Scientist: The target is a Helicobacter RNA-binding protein containing a KhpB N-terminal domain: MKKISATTLQEALQKASVVFECSVAEIEYEIVSEPSSGFLGIGRRDAVIVARKKDIQPTEVRNQQQPKDQKVEKHIREKNRAFEKCDGIEQNFFKQPDGEIEEDIRRQVLNLFALLPYEIGDIKVQIGHQQSVNLEFVGNDCGLLIGEKGYRYSAIYHILSIWLKKEYDLNLRLEIADFLKNKEKKIEEYLEENFDRMSSRGTFQTKPFDQVSVYLALKRFRAAIPHRYIVSKPLSENESIIVINDFKGK

The starting design is a 65-residue minibinder: MDEEEFEELLRAARELAGDNELKRMAIELMAEFYRDALEQGEDSAAVIKLFRRVIRRMREALRRR

Here is the predicted structure of the unmutated complex.
Amino acid sequence: MKKISATTLQEALQKASVVFECSVAEIEYEIVSEPSSGFLGIGRRDAVIVARKKDIQPTEVRNQQQPKDQKVEKHIREKNRAFEKCDGIEQNFFKQPDGEIEEDIRRQVLNLFALLPYEIGDIKVQIGHQQSVNLEFVGNDCGLLIGEKGYRYSAIYHILSIWLKKEYDLNLRLEIADFLKNKEKKIEEYLEENFDRMSSRGTFQTKPFDQVSVYLALKRFRAAIPHRYIVSKPLSENESIIVINDFKGK
Amino acid sequence: MDEEEFEELLRAARELAGDNELKRMAIELMAEFYRDALEQGEDSAAVIKLFRRVIRRMREALRRR
Repeated sequence: MKKISATTLQEALQKASVVFECSVAEIEYEIVSEPSSGFLGIGRRDAVIVARKKDIQPTEVRNQQQPKDQKVEKHIREKNRAFEKCDGIEQNFFKQPDGEIEEDIRRQVLNLFALLPYEIGDIKVQIGHQQSVNLEFVGNDCGLLIGEKGYRYSAIYHILSIWLKKEYDLNLRLEIADFLKNKEKKIEEYLEENFDRMSSRGTFQTKPFDQVSVYLALKRFRAAIPHRYIVSKPLSENESIIVINDFKGK
Repeated sequence: MDEEEFEELLRAARELAGDNELKRMAIELMAEFYRDALEQGEDSAAVIKLFRRVIRRMREALRRR
């Protein structure tokens, strides 16, 4: 096991992946010191982790939480929501009209960006199915919010996603100047062109993806070929590949 | 020089935000955008001026709580 420090937890994990020559998913780690690079207000502090490469190749299920427990818990929650809907007037207050929630989110995000030195034309907010919310930034200067290789987009997504999940229990889909749509289109084209190889037995490695693209591609590929072992492997600070394998022991 | 000034401004902004979630989000975005601006070769002194403007706006928003 090695002690690794960096300015952020993500950077510490990426340093560990280089040290052990494996993907971040193959690293077992414990946080010794949480990073305080100034997000939450008190003093600057590096992230410190104690990490090692996993000795036993885990199934995807263990690293991403046990699906059985999550599946059972989701079913119970869905049943509980049905009972709460039948509880009367108080459920109506908890279930605000989507339009009021959408406007509340829109106003708060506009207030957030009024603190920043970027001009935002408008923000479209639409609550969708399955506890989702679409936020679309529109206007003349929205492209500036993407940043080089999507760095600013990723920061905005991360911060807003945590806030929306905490305050509204909503899962964010963020669109800035068609950035997300263009990335998804390219990933879909890549999947179509390579589907036979990716779904077949044996090892497949993708082309390099940037940070936003690797996140989107992992989600899309896992949905398309759920029976394959799919993980990312960093190539650099800004690029990763996706490795698709057979599950071991079969 | 400018990097030290930025770190002091960031520390002060974090203290000003306290438990206000909107201002904490603005601070994190600003820190990430500062790093990106330096990678794009922007003048660090100009970026620091923008940062001071953000702090001023946060102080005004804290008074309105």

How does it sit?

Colleague: Its second helix lays Leu22, Met25, Leu29 and Phe33 along a largely hydrophobic target surface that includes Leu112, Ile156 and Ile159. Binder Asp36 forms a salt bridge with target Arg152, while Arg57, on the third helix, hydrogen-bonds to the target's backbone. All structures and effects here come from comparing computed predictions, not from measurement.

Scientist: What does E39K+L50Q do?

Colleague: It is predicted to strengthen binding, and becomes the working design. Binder position 39 has no lasting contact before or after, and Gln50 gives up leucine's contact with target Pro117, so the contacts don't explain the gain.

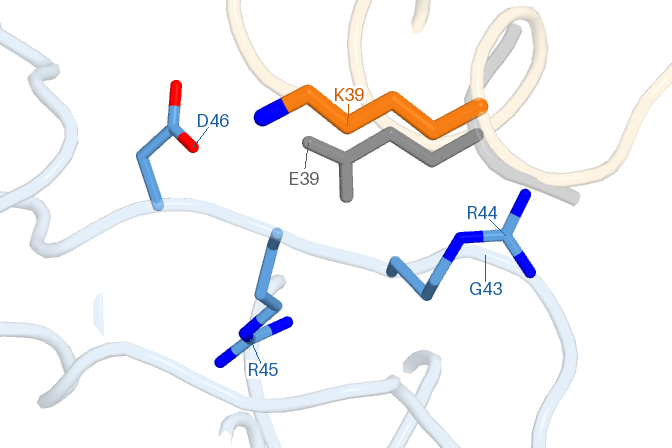
E39K near target Arg44 and Asp46, with the old side chain gray, the new orange and the target blue. Throughout, dashed lines are the polar contacts of just the one model drawn; the text follows the consensus of the predictions, so the two can differ.

Scientist: And E32Q+A37I?

Colleague: Predicted binding weakens sharply. Binder Glu32 hydrogen-bonds to target Tyr151, whereas Ala37 has no regular partner. The mutant cannot be placed reliably, so either the lost charge or the added bulk could be responsible.

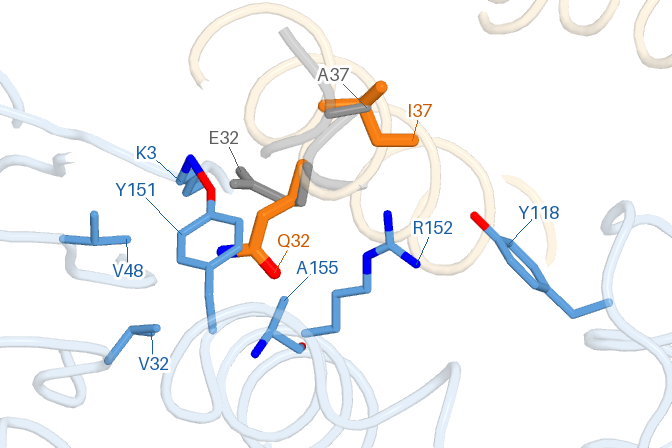
E32Q+A37I overlaid on the earlier pose, near target Tyr151 and Ala155.

Scientist: What about E21M+K23D?

Colleague: Predicted binding hardly changes. Binder Met21 rests against target Trp163, which glutamate only grazes, and position 23 skims target Leu115 either way. Neither mutation is kept.

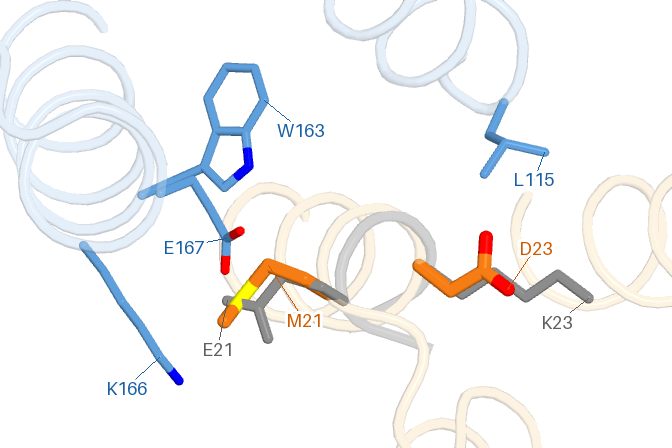
E21M+K23D beside target Leu115 and Trp163.

Scientist: How does L22H fare?

Colleague: It is predicted to weaken binding greatly. Binder Leu22 lies against target Asn111 and Leu112, and with histidine no dependable arrangement emerges. A polar ring probably suits this spot poorly.

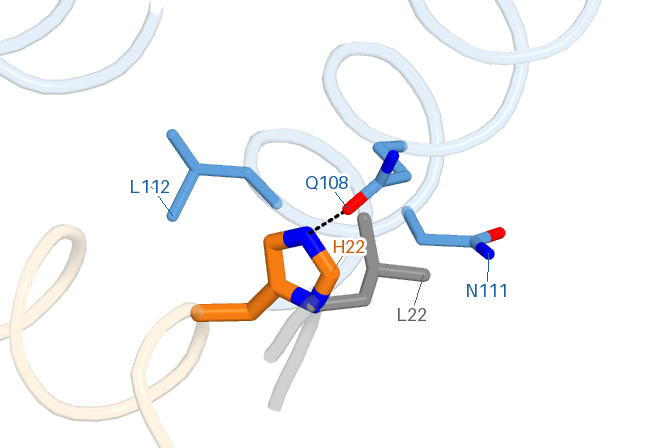
L22H with target Gln108, Asn111 and Leu112.

Scientist: And L29W+F33Q?

Colleague: Modelled binding is far weaker, and the binder's placement becomes uncertain. Its Leu29 normally nestles among target Leu112, Ile156 and Ile159, and its Phe33 meets target Tyr118 and Arg152. Tryptophan may crowd the first site, or glutamine may leave the second poorly covered.

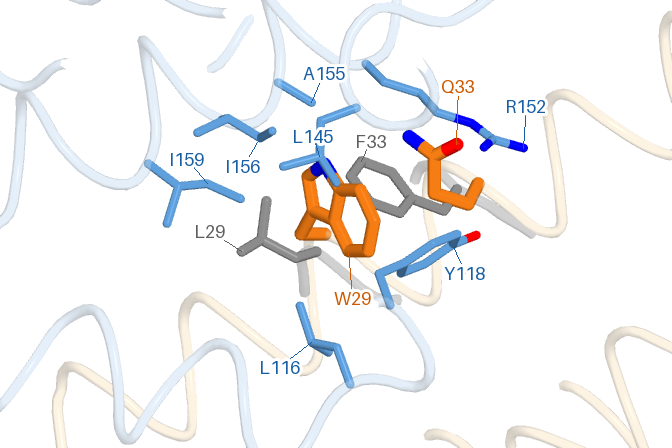
L29W+F33Q overlaid on the earlier pose, among target Tyr118, Ile156 and Ile159.

Scientist: What happens with K39Q?

Colleague: Predicted binding stays level, and the binder keeps Lys39. Neither side chain consistently reaches the target, so the positive charge seems dispensable in this design.

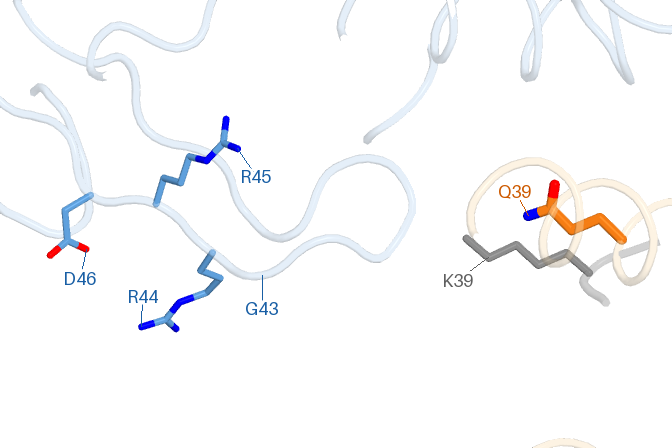
K39Q near target Arg44, Arg45 and Asp46.

Scientist: And with L22I+R24Q?

Colleague: The pair is predicted to strengthen binding and is carried forward. Binder Ile22 stays on target Leu112 and meets Gln108 in place of Asn111, while position 24 remains off the interface. A differently branched hydrophobe may fit better, though the two mutations' effects can't be separated.

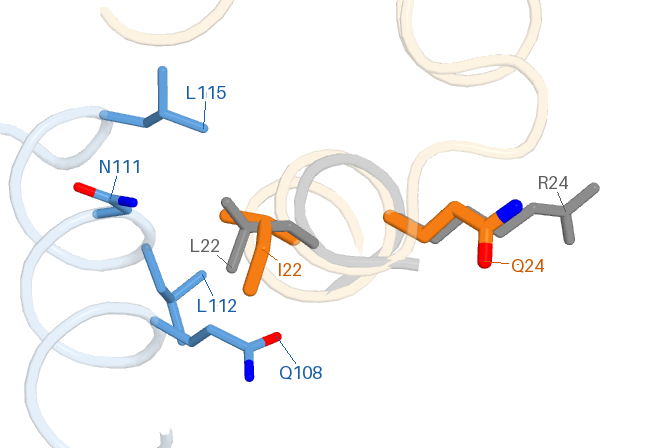
L22I+R24Q with target Gln108, Asn111 and Leu112.

Scientist: What does M25I+F33T do?

Colleague: It weakens predicted binding severely, leaving no trustworthy pose. In the working design, Met25 reaches target Leu112, Ile159 and Trp163, and Phe33 covers target Tyr118, Arg152 and Ile156. Both replacements are shorter and beta-branched, so they may fall short of these surfaces or strain the helix.

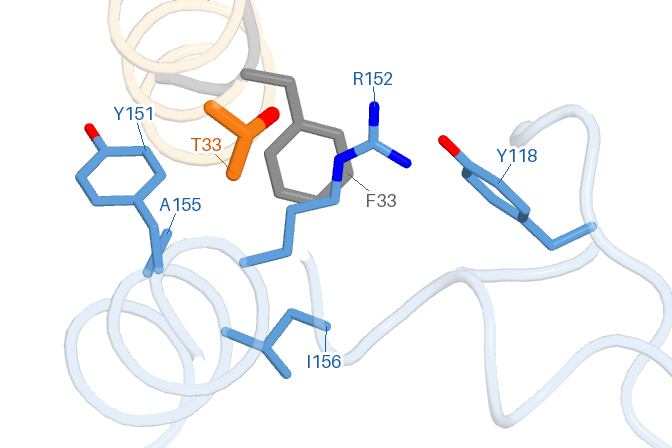
F33T overlaid on the earlier pose, near target Tyr118, Arg152 and Ile156.

Scientist: How about E21P+K23Y+M58I?

Colleague: Binding is predicted to strengthen, so all three join the working design. Binder Tyr23 settles against target Leu115, which lysine only brushes, and Ile58 preserves methionine's contact with that leucine. Binder Pro21 sacrifices a salt bridge to target Lys166 but removes a negative charge near target Glu167. Better packing or less repulsion could contribute, as could a new hydrogen bond from binder Arg57 to the Leu115 backbone.

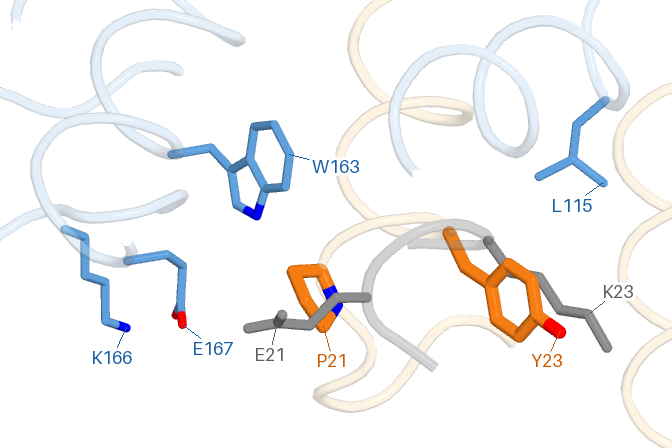
E21P+K23Y beside target Leu115, Lys166 and Glu167.

Scientist: And R57P?

Colleague: This mutant is predicted to weaken binding drastically. Binder Arg57 hydrogen-bonds to the backbone of target Ala114, Leu115 and Leu116. Proline cannot donate those bonds and may distort the third helix. The binder shifts, and its Asp36 no longer rests against target Arg152.

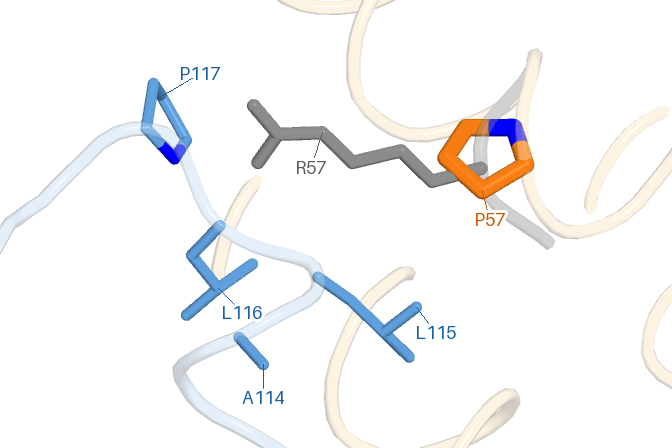
R57P with target Ala114, Leu115 and Leu116.

Scientist: What comes of Q40Y?

Colleague: Stronger predicted binding, and a new working design. Binder Gln40 lies against target Glu148, whereas tyrosine leans on target Tyr151 and hydrogen-bonds to Asn238. Those contacts apparently outweigh the loss of the salt bridge between binder Asp36 and target Arg152.

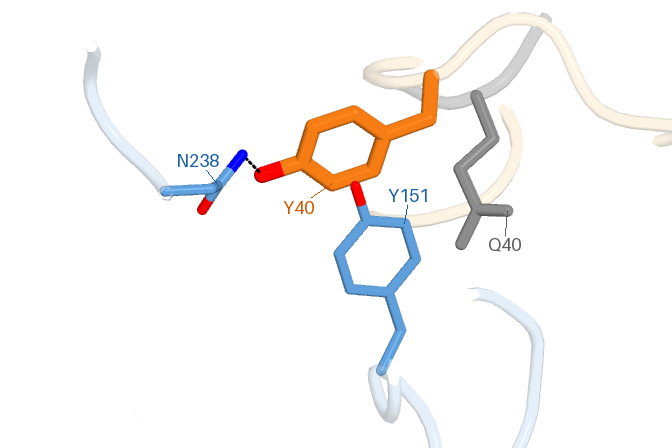
Q40Y with target Tyr151 and Asn238.

Scientist: And E28L+V54F?

Colleague: Binding is expected to weaken greatly. Binder Leu28 gains contact with target Phe39 and Ile159, and Phe54 reaches target Leu115 as well as Leu116, but binder Tyr40 loses its hydrogen bond. The extra bulk may disturb the fit, though the contacts hardly explain so large a drop.

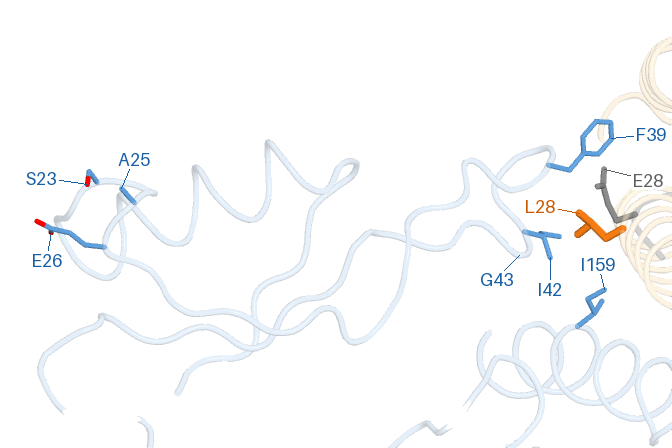
E28L near target Phe39 and Ile159.

Scientist: What about L29I+I55V?

Colleague: Predicted binding is much the same, so neither is adopted. Binder Ile29 holds target Leu112 and Ile159 but trades Ala155 and Ile156 for Leu116. Binder position 55 has no stable contact either way.

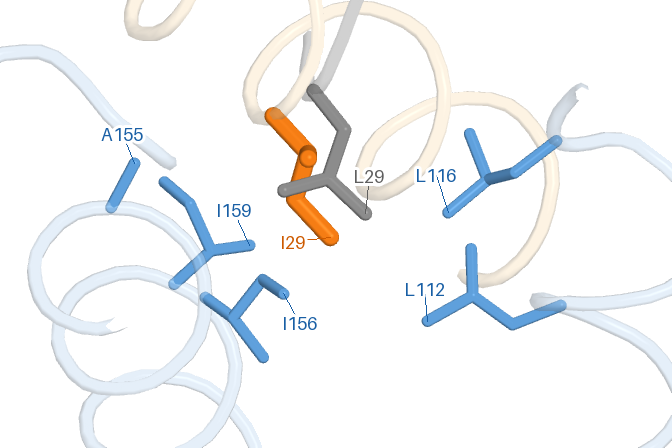
L29I among target Leu112, Leu116 and Ile159.

Scientist: And L9I+L29I?

Colleague: It makes no real difference to predicted binding, and the working design stands. Binder position 9, on the first helix, stays off the target, while Ile29 makes the same trade.

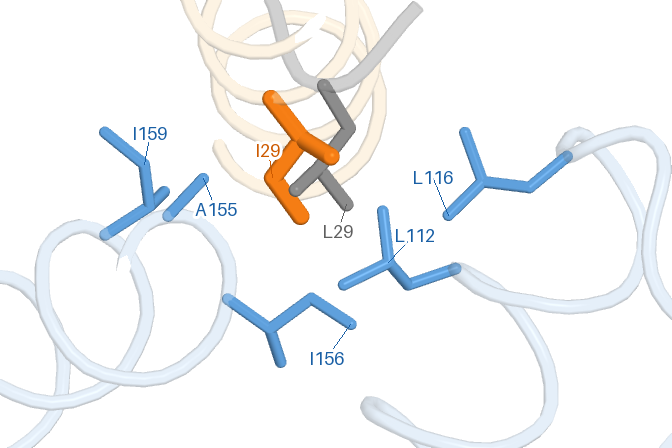
L29I with target Leu116, Ala155 and Ile156.

Scientist: How does Y23S+A26V+D36V fare?

Colleague: It is predicted to weaken binding substantially. Binder Ser23 loses tyrosine's contact with target Leu115, and Val26 presses on target Leu112 and Leu116 besides Leu115. Binder Val36 still meets target Tyr151, but Tyr40 no longer does. Lost aromatic packing or crowding at 26 could be responsible.

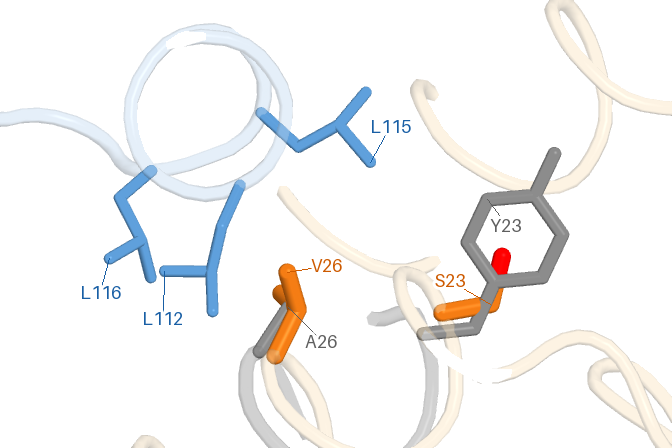
Y23S+A26V with target Leu112, Leu115 and Leu116.

Scientist: And L29I alone?

Colleague: Predicted binding is essentially unchanged, so the binder retains Leu29. Isoleucine again exchanges target Ala155 and Ile156 for Leu116, suggesting that this site accepts either shape.

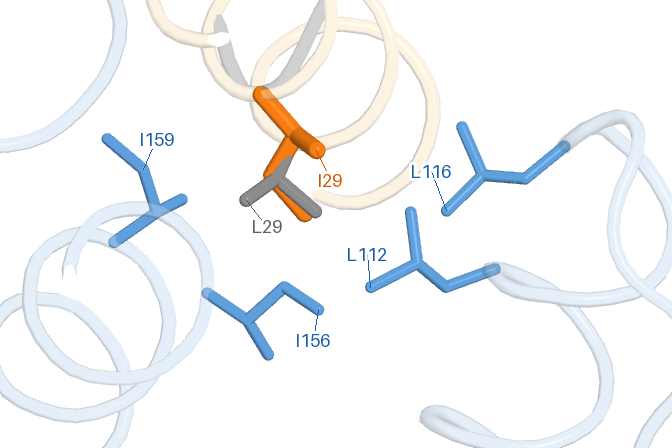
L29I beside target Leu112, Leu116, Ile156 and Ile159.

Scientist: Which design is best overall?

Colleague: The one carrying E21P+L22I+K23Y+R24Q+E39K+Q40Y+L50Q+M58I, with a confidently modelled interface and far stronger predicted binding than the start: MDEEEFEELLRAARELAGDNPIYQMAIELMAEFYRDALKYGEDSAAVIKQFRRVIRRIREALRRR

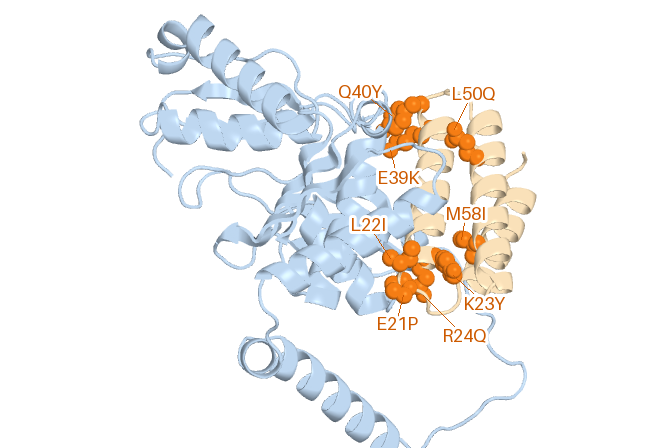
The final complex, with the target pale blue, the binder pale orange and the changed side chains as orange spheres.

Scientist: So what does this target want from a binder?

Colleague: The predictions favor a hydrophobic face on the binder's second helix: isoleucine or leucine at 22 and 29, methionine at 25 and phenylalanine at 33, together covering target Leu112, Ile156, Ile159 and Trp163. Around target Leu115, they favor binder Arg57 bonding to the backbone, probably helped by tyrosine at 23 and a small residue at 26. Binder position 40 suits tyrosine, which can both pack against target Tyr151 and hydrogen-bond to Asn238.

They argue against histidine at 22 and proline at 57. Small or polar replacements at 33, added bulk at 26, 29 or 54, and E32Q+A37I also look risky, although that evidence, like the case for Met25, comes only from combined mutations.